User: The target is holin from Staphylococcus chromogenes, possibly just one domain of it: MAKKDNSTLSAVSFVLSSATVAIDSYNESQFNNKNKQLNYLSLGIGVSDMLLDFYLTFGAKSGIAKAWSLLSLGRQLKASLERYKTIKAS
The starting antibody Fv, with its heavy (H:) and light (L:) chains each numbered sequentially, is: VH: EVQLQQSGAELVKAGASVKLSCPASGLTLKDHFVHWVKQRPEQGLEWIGRIYPDIGYKKFDPKFQGKATITADTSSNTAYLQLSSLTSEDTAVYYCARQDEPDLVYWGQGTTLTVSS VL: DIQMTQSSSSFSVSLGDRVTITCKATEDIYEWLAWYQQKPGSAPRLLISGASTLQTGVPSRFSGSGSGKDYTLSITSLQTEDVATYYCQQTLDSLLTFGGGTKLEIK

In silico complex, binder last:
Amino acid sequence: MAKKDNSTLSAVSFVLSSATVAIDSYNESQFNNKNKQLNYLSLGIGVSDMLLDFYLTFGAKSGIAKAWSLLSLGRQLKASLERYKTIKAS
Amino acid sequence: EVQLQQSGAELVKAGASVKLSCPASGLTLKDHFVHWVKQRPEQGLEWIGRIYPDIGYKKFDPKFQGKATITADTSSNTAYLQLSSLTSEDTAVYYCARQDEPDLVYWGQGTTLTVSS
Amino acid sequence: DIQMTQSSSSFSVSLGDRVTITCKATEDIYEWLAWYQQKPGSAPRLLISGASTLQTGVPSRFSGSGSGKDYTLSITSLQTEDVATYYCQQTLDSLLTFGGGTKLEIK
Repeated sequence: MAKKDNSTLSAVSFVLSSATVAIDSYNESQFNNKNKQLNYLSLGIGVSDMLLDFYLTFGAKSGIAKAWSLLSLGRQLKASLERYKTIKAS
Repeated sequence: EVQLQQSGAELVKAGASVKLSCPASGLTLKDHFVHWVKQRPEQGLEWIGRIYPDIGYKKFDPKFQGKATITADTSSNTAYLQLSSLTSEDTAVYYCARQDEPDLVYWGQGTTLTVSS
Repeated sequence: DIQMTQSSSSFSVSLGDRVTITCKATEDIYEWLAWYQQKPGSAPRLLISGASTLQTGVPSRFSGSGSGKDYTLSITSLQTEDVATYYCQQTLDSLLTFGGGTKLEIK
């Protein structure tokens, strides 16, 4: 996995990223970003994309870069939790 | 000497394609993310995307899908940016940069692309 | 995605001034923020990593601070060579984003 072209998995990540952008644009134009279900959906897809990025790159990184990737993942998960709380409270 | 020595300025007609190169010397690209950044005249920096050359994993800002293709050749230690269906909006300086986690530490000097009608 | 806003596009400054440049994120970014300096005709140069860590070779008159959504770059005793455009960039999300830039101009 780490030593071959991951074009299929790159395409999956692109679809996930594009979906969040499209959902957020639709929520903005039609609901002024207030549709909770669209906000939850965008969040869920974003977390899935984040985990895919981590999975695809972690094994290929050096030990120091692996440490940075773990810190980044932890902070991204925390950011996602705060986004969830914000949606819930709105 | 550590550097990303980007290809020279390009003047290209609208509708054509161009492939910009980012050969590296004194540093390896295959095990680092290599990023491409666009800067239109008198404008700010705009992230295009990145590639991890060893595994070919890439990610783009969705607005560049279909416009930009990022590739790399690990044997020549070179990253590439191809831009298709050029319009005047593509006239810009294009930078490549190697990421040393978490930041973009090594930058090329930029390649100026001018798109003529 | 995370958007970065630098509310001032330019500042008119005098040599020796203390200058403060601000950058605001749409979401908390937990100090995963970089500052870059770009002089005309040159590539950007990384100044500050992790909101506050100066890079090797960057003069000590530069400093970074902030947390949550709000970050600042400060230059004490502005020098001629500090006249440039400054960009913030969040490094938390894999879809990287830059602020719009703040250009320093001599009065």

Expert: Every structure and binding change here comes from a computed prediction for each mutant, not from measurement.

User: Does predicted binding go down after H:tyrosine 57 to arginine, L:tyrosine 30 to aspartate and L:tryptophan 32 to phenylalanine?

Expert: Yes, it goes down. In CDR-H2, H:Tyr57 lies against the target's Ser10, Ser13, Asp53, Leu56 and Thr57. Arginine forms salt bridges with target Asp49 and Asp53, but the pose shifts and H:Lys59 loses its own bridge to Asp53, so the two positive side chains may be competing. In CDR-L1, L:Asp30 pairs with target Arg75, and L:Phe32 keeps the tryptophan's partners. New salt bridges do not guarantee a gain.

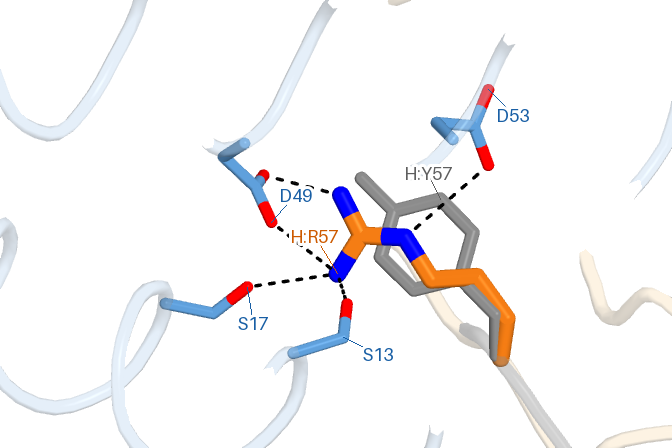
H:tyrosine 57 to arginine, old binder overlaid on the new pose, with the old side chain gray, the new one orange and target Ser13, Ser17, Asp49 and Asp53 blue. Throughout, dashed lines are the polar contacts of just the one model drawn; some don't hold up in repeat predictions, and the text doesn't count them.

User: Should I expect a boost from H:aspartate 54 to glutamate, H:tyrosine 57 to glutamate and L:tyrosine 30 to lysine?

Expert: No, expect a decline from the template, still the starting design. H:Glu57 gives up the ring's packing and hydrogen bonds and puts a negative charge beside target Asp53, a plausible source of repulsion. H:Glu54 only grazes the target, and L:Lys30 loosens the tyrosine's contact with target Lys78 and Ala79.

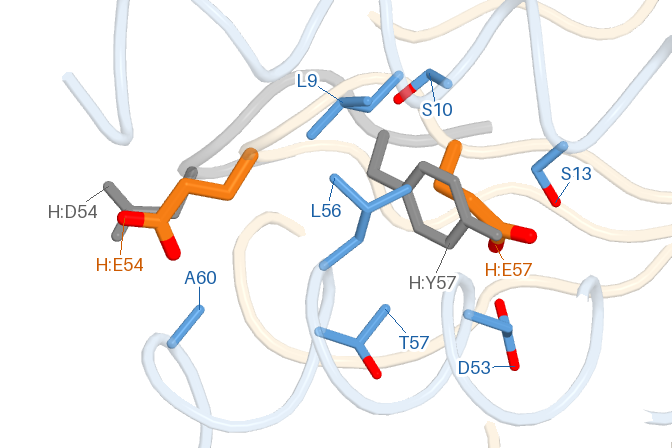
H:tyrosine 57 to glutamate and H:aspartate 54 to glutamate, with target residues including Asp53 and Ala60.

User: Is L:tyrosine 30 to tryptophan predicted to improve on the template?

Expert: No, the two are roughly equal. The larger ring keeps target Ala79 and trades Lys78 for Glu82, so the extra bulk seems only to move the contact along the helix.

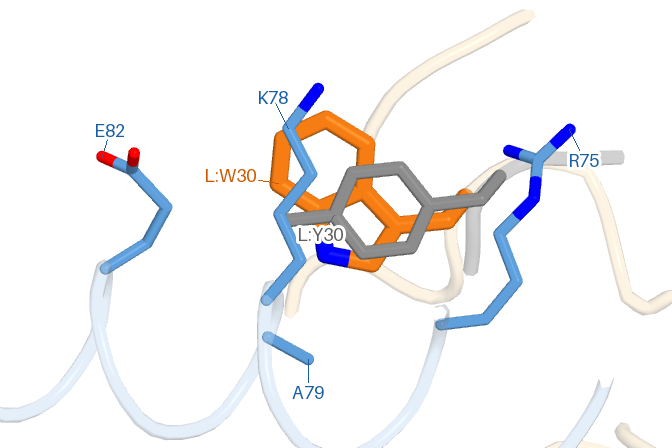
L:tyrosine 30 to tryptophan, with target Arg75, Lys78, Ala79 and Glu82.

User: Is binding impaired by H:tyrosine 52 to phenylalanine, H:tyrosine 57 to valine and H:glutamate 101 to aspartate?

Expert: No, it is predicted to be preserved. H:Phe52 cannot hydrogen-bond to the backbone of target Ala60, but still packs there. H:Val57 drops the bonds to target Ser13 and Asp53 and rests on Asn6 and Leu56. In CDR-H3, H:Asp101 retains the salt bridge to target Lys61. Both tyrosine hydroxyls look dispensable in this combination.

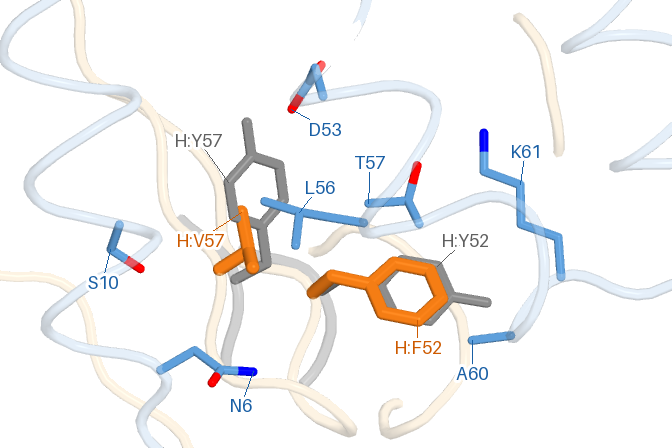
H:tyrosine 57 to valine and H:tyrosine 52 to phenylalanine, with target residues including Asn6, Leu56, Ala60 and Lys61.

User: True or false: the mutant with H:proline 102 to serine, L:tyrosine 30 to phenylalanine and L:leucine 92 to tyrosine binds about as well as the template.

Expert: False; it is predicted to bind worse. In the template, H:Pro102 sits against target Trp68, and L:Leu92 of CDR-L3 against Arg75 and Gln76. The mutant cannot be placed reliably, so no contacts explain the drop.

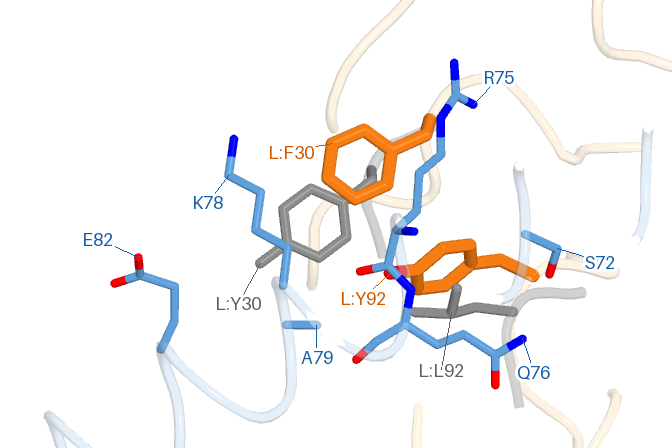
L:leucine 92 to tyrosine and L:tyrosine 30 to phenylalanine, with target residues including Arg75, Gln76 and Ala79.

User: How do H:phenylalanine 33 to valine, L:aspartate 28 to glutamate and L:serine 94 to glycine look for binding?

Expert: Unremarkable, with predicted binding about unchanged. H:Val33 no longer reaches target Thr57, L:Gly94 loses the hydrogen bond to Asp53, and L:Glu28 just brushes Ala79. The salt bridges from H:Lys59 to target Asp53 and H:Glu101 to Lys61 also vanish, while L:Tyr30 gains a bond to the Ala79 backbone. None of the lost contacts appears indispensable here.

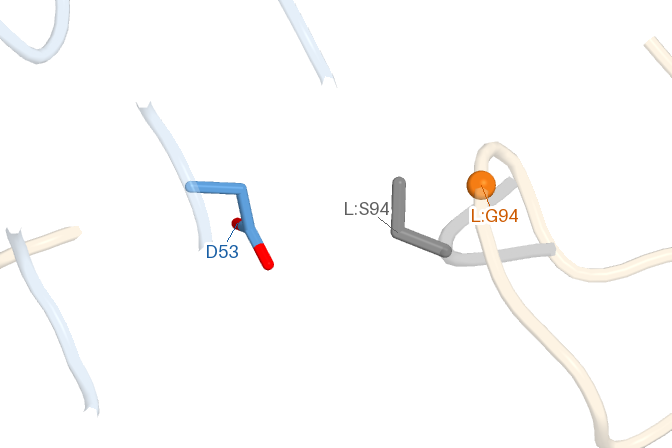
L:serine 94 to glycine, with target Asp53.

User: Does predicted binding fall after H:tyrosine 52 to valine, H:lysine 59 to histidine and L:tyrosine 30 to tryptophan?

Expert: Yes, it falls. The pose is too uncertain to read, but L:Trp30 is harmless alone, which points toward the heavy chain. Valine removes the ring lying on target Ala60 and Lys61, and the mostly uncharged histidine is probably a poor substitute for lysine beside Asp49 and Asp53.

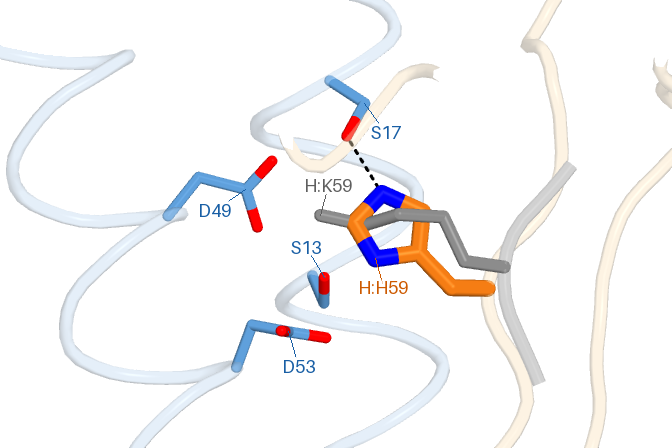
H:lysine 59 to histidine, with target Ser13, Ser17, Asp49 and Asp53.

User: Should I expect H:glycine 56 to asparagine to boost binding?

Expert: Yes, a boost is predicted, and this mutant becomes the template. The glycine only skims target Asp5 and Ser10, whereas asparagine's amide hydrogen-bonds to Asp5. As this is the only edit, the gain belongs to it, plausibly through that bond.

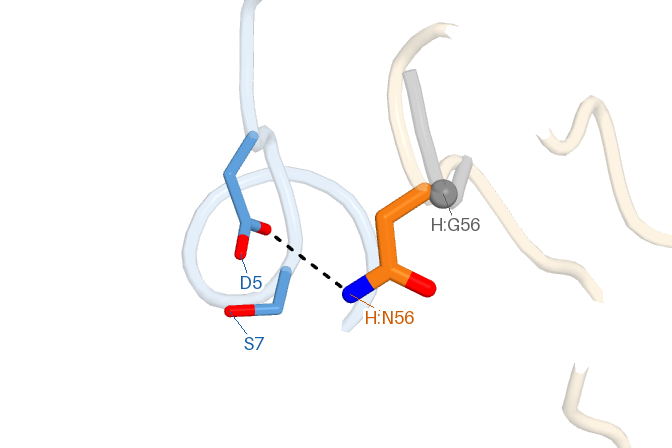
H:glycine 56 to asparagine, with target Asp5 and Ser7.

User: Are H:isoleucine 55 to glutamate, L:tyrosine 30 to tryptophan and L:leucine 95 to valine predicted to improve on the template?

Expert: No, they are a large step backward. H:Ile55 packs against target Lys4, Thr57 and Ala60, while glutamate offers only a hydrogen bond to Asn6. L:Trp30 stays on target Arg75 and Lys78, and L:Val95 loses Ser17. Replacing a well-packed hydrophobic side chain with a charge is the likeliest cost, though it is not isolated.

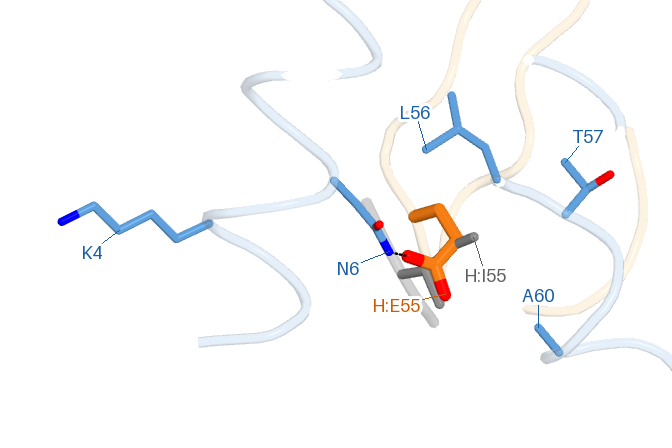
H:isoleucine 55 to glutamate, with target Lys4, Asn6, Leu56, Thr57 and Ala60.

User: Is binding impaired by H:tyrosine 52 to arginine, H:glutamate 101 to proline and L:leucine 92 to methionine?

Expert: Yes, it is predicted to be severely impaired. No dependable pose emerges, so any reason is a guess. In the template, H:Tyr52 and H:Glu101 both meet target Lys61, and the edits bring in a like charge while removing its acidic partner. L:Leu92's fit against target Arg75 and Gln76 may suffer too.

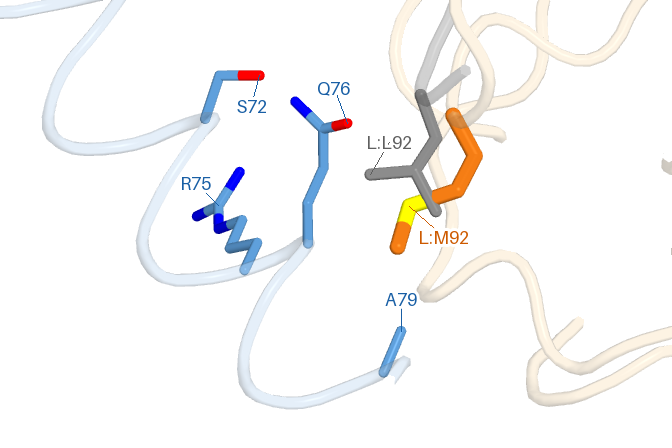
L:leucine 92 to methionine, with target Ser72, Arg75, Gln76 and Ala79.

User: True or false: the H:aspartate 54 to glycine mutant and the template bind about equally.

Expert: False; the mutant is predicted to bind worse. H:Asp54 rests against target Lys3, and glycine makes no lasting contact. New contacts from H:Tyr52 and H:Asn56 do not compensate. The acid probably suits that lysine, and glycine may also loosen the loop.

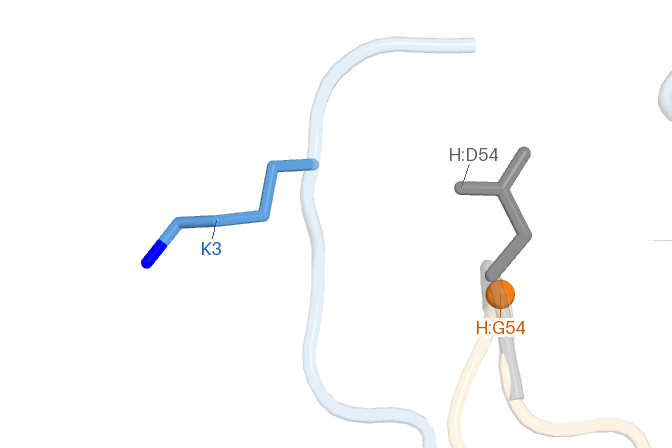
H:aspartate 54 to glycine, with target Lys3.

User: How does L:tyrosine 30 to serine look for binding?

Expert: Unremarkable, with predicted binding much the same. Serine keeps target Ala79 but lets go of Arg75 and Lys78, and some heavy-chain contacts rearrange. With both serine and tryptophan tolerated, size seems to matter little here.

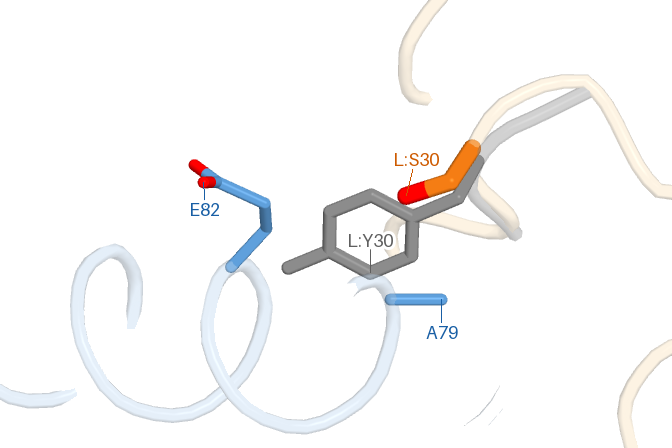
L:tyrosine 30 to serine, old binder overlaid on the new pose, with target Ala79 and Glu82.

User: Does predicted binding go down after H:proline 102 to aspartate?

Expert: No, it stays level. Aspartate lies against target Trp68 as proline does and adds hydrogen bonds to Trp68 and Ser72. These may merely repay the cost of taking a charge out of water.

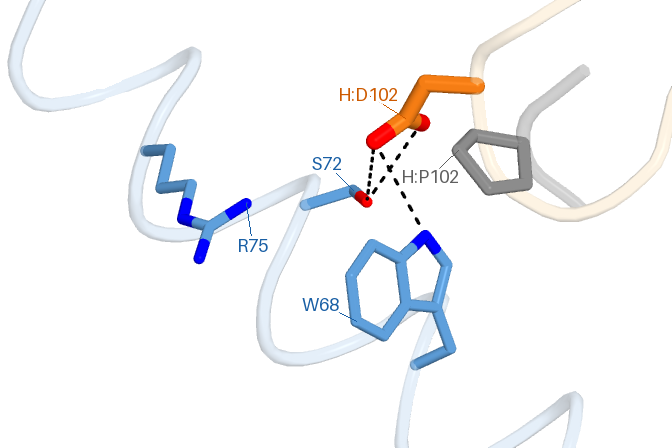
H:proline 102 to aspartate, with target Trp68, Ser72 and Arg75.

User: Should I expect a boost from H:lysine 30 to threonine, H:tyrosine 57 to leucine and L:leucine 95 to proline?

Expert: Yes, a large boost is predicted, and all three edits enter the template. H:Leu57 packs on target Ser10 and Asp53 without the tyrosine's hydrogen bonds. H:Ile55 gains packing on target Asn6 and a backbone bond to Ser10, while H:Tyr52 moves from Ala60 and Lys61 to Thr57. H:Thr30, like the lysine, makes no stable contact, and L:Pro95 gives up target Ser17. Leucine may let CDR-H2 settle better and proline may stiffen CDR-L3, but no edit can be credited alone.

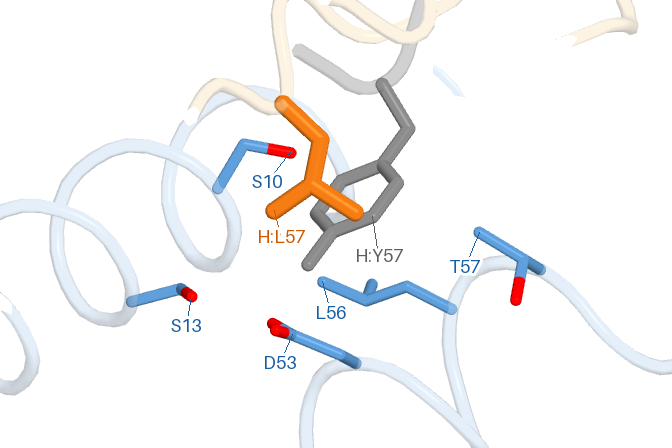
H:tyrosine 57 to leucine, with target Ser10, Ser13, Asp53, Leu56 and Thr57.

User: Is L:glutamate 27 to proline predicted to improve on the template?

Expert: Yes, it is an improvement and is carried forward. L:Glu27 has a salt bridge to target Arg83, whereas proline makes no persistent contact, and L:Asp93 loses its bridge to Arg83 too. The contacts do not explain the gain; proline may steady CDR-L1.

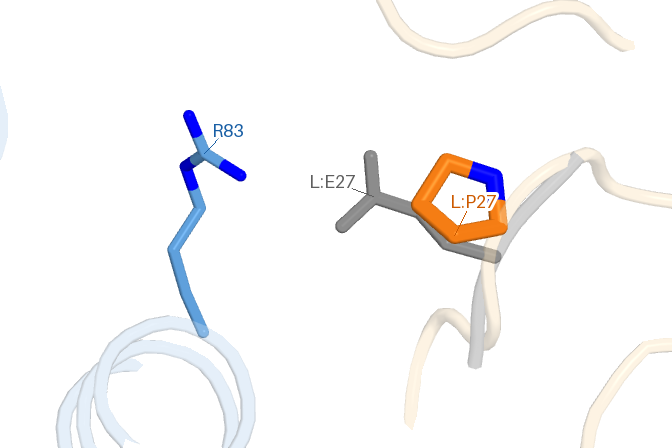
L:glutamate 27 to proline, with target Arg83.

User: Is binding impaired by H:isoleucine 55 to arginine, H:glutamate 101 to methionine and L:glycine 50 to glutamate?

Expert: Yes, heavily, according to the prediction. H:Arg55 abandons target Asn6 and Ser10 and bonds to the backbone of Leu56 and Gly59. H:Met101 touches target Trp68 but cannot pair with Lys61, and L:Glu50 finds no partner. The bridges from H:Asp54 to target Lys3 and L:Glu31 to Arg75 disappear as well. Again a charge at H:55 accompanies a large loss, though other edits may share the blame.

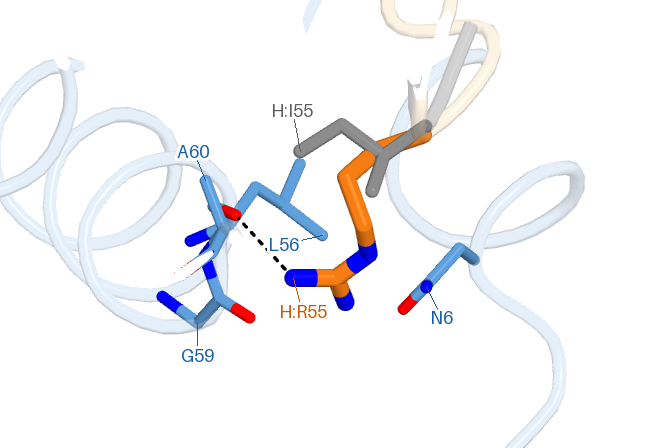
H:isoleucine 55 to arginine, old binder overlaid on the new pose, with target Asn6, Leu56, Gly59 and Ala60.

User: True or false: the mutant with H:asparagine 56 to glutamine, H:proline 102 to isoleucine and L:glycine 50 to methionine binds about as well as the template.

Expert: False; it is predicted to bind far worse. H:Asn56 by now only grazes target Ser10, as does glutamine. H:Ile102 still touches target Trp68, and L:Met50 loses the glycine's faint contact with it. Yet the pose shifts, and H:Leu57 and H:Lys59 both lose target Asp53. Added bulk near Trp68 may displace the binder.

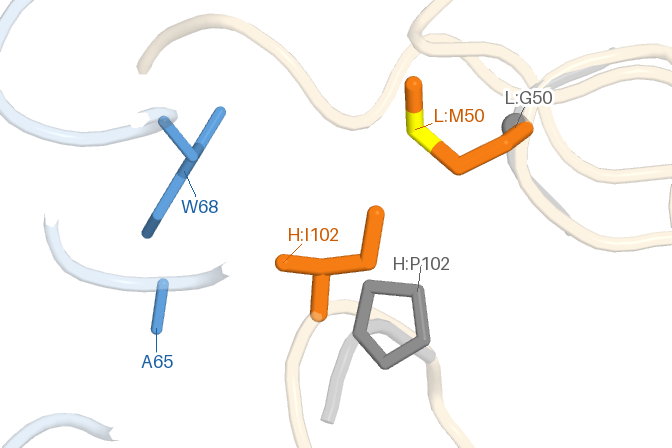
H:proline 102 to isoleucine and L:glycine 50 to methionine, old binder overlaid on the new pose, with target Ala65 and Trp68.

User: How do H:tyrosine 52 to phenylalanine, H:leucine 57 to valine and H:glutamate 101 to glycine look for binding?

Expert: Poor; predicted binding deteriorates sharply. The pose shifts, H:Phe52 leaves target Thr57 for Ala60 and Ala65, and H:Val57 leaves Ser10 and Asp53 for Asn6 and Leu56. H:Gly101 loses both its packing and the bridge to target Lys61. The same phenylalanine and valine are tolerated in the starting design alongside H:Asp101, so the missing acid is a suspect, as is undoing whatever leucine contributes.

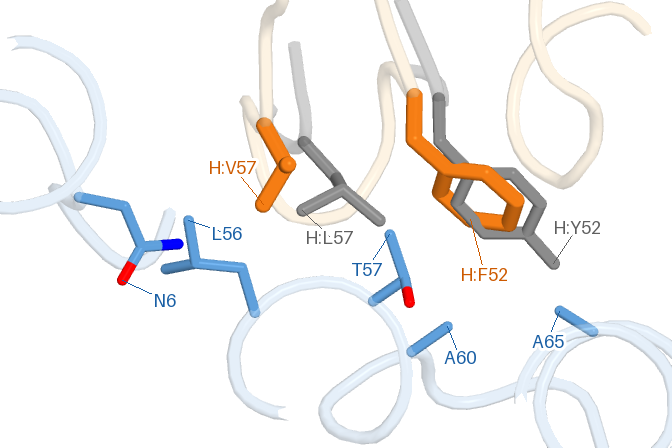
H:leucine 57 to valine and H:tyrosine 52 to phenylalanine, old binder overlaid on the new pose, with target Asn6, Leu56, Thr57, Ala60 and Ala65.

User: Which design is best overall, and what does this target want from a binder?

Expert: The best carries H:Thr30, H:Asn56, H:Leu57, L:Pro27 and L:Pro95. It is predicted to bind far better than the start, with a confidently modelled interface: VH: EVQLQQSGAELVKAGASVKLSCPASGLTLTDHFVHWVKQRPEQGLEWIGRIYPDINLKKFDPKFQGKATITADTSSNTAYLQLSSLTSEDTAVYYCARQDEPDLVYWGQGTTLTVSS VL: DIQMTQSSSSFSVSLGDRVTITCKATPDIYEWLAWYQQKPGSAPRLLISGASTLQTGVPSRFSGSGSGKDYTLSITSLQTEDVATYYCQQTLDSPLTFGGGTKLEIK

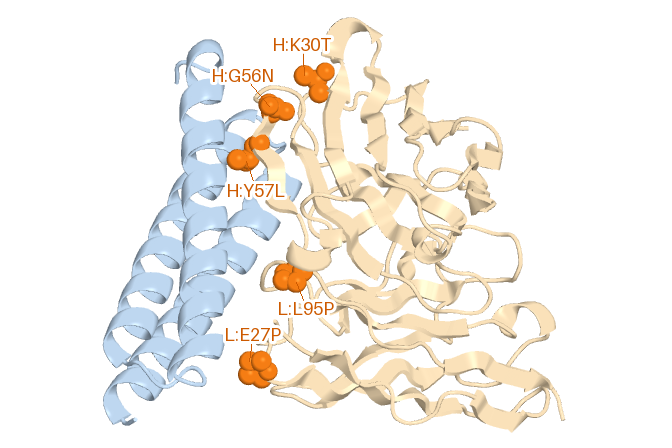
The whole final complex, target pale blue and binder pale orange, with side chains that differ from the start as orange spheres.

The predictions favor a CDR-H2 with uncharged, hydrophobic side chains at H:55 and H:57: isoleucine against target Asn6 and Leu56, and leucine against Ser10 and Asp53. They keep a ring at H:52 on target Thr57, and prefer asparagine to glycine at H:56, although its bond to Asp5 does not persist. Around these sit complementary charges: H:Asp54 for target Lys3, H:Lys59 for Asp49 and Asp53, an acid at H:101 for Lys61, and L:Glu31 for Arg75.

The target's helix from Trp68 to Ala79 is held by L:Trp32, L:Leu92, L:Tyr30 and H:Pro102, with room for variation at the last two. Proline is favored at L:27, and belongs to a favorable combination at L:95, without steady target contact at either.

The predictions disfavor glycine at H:54 and, on evidence from combined edits only, charges at H:55 or H:57, losing the ring at H:52 or the acid at H:101, and larger side chains at L:50. They do not reward extra hydrogen bonds or salt bridges for their own sake.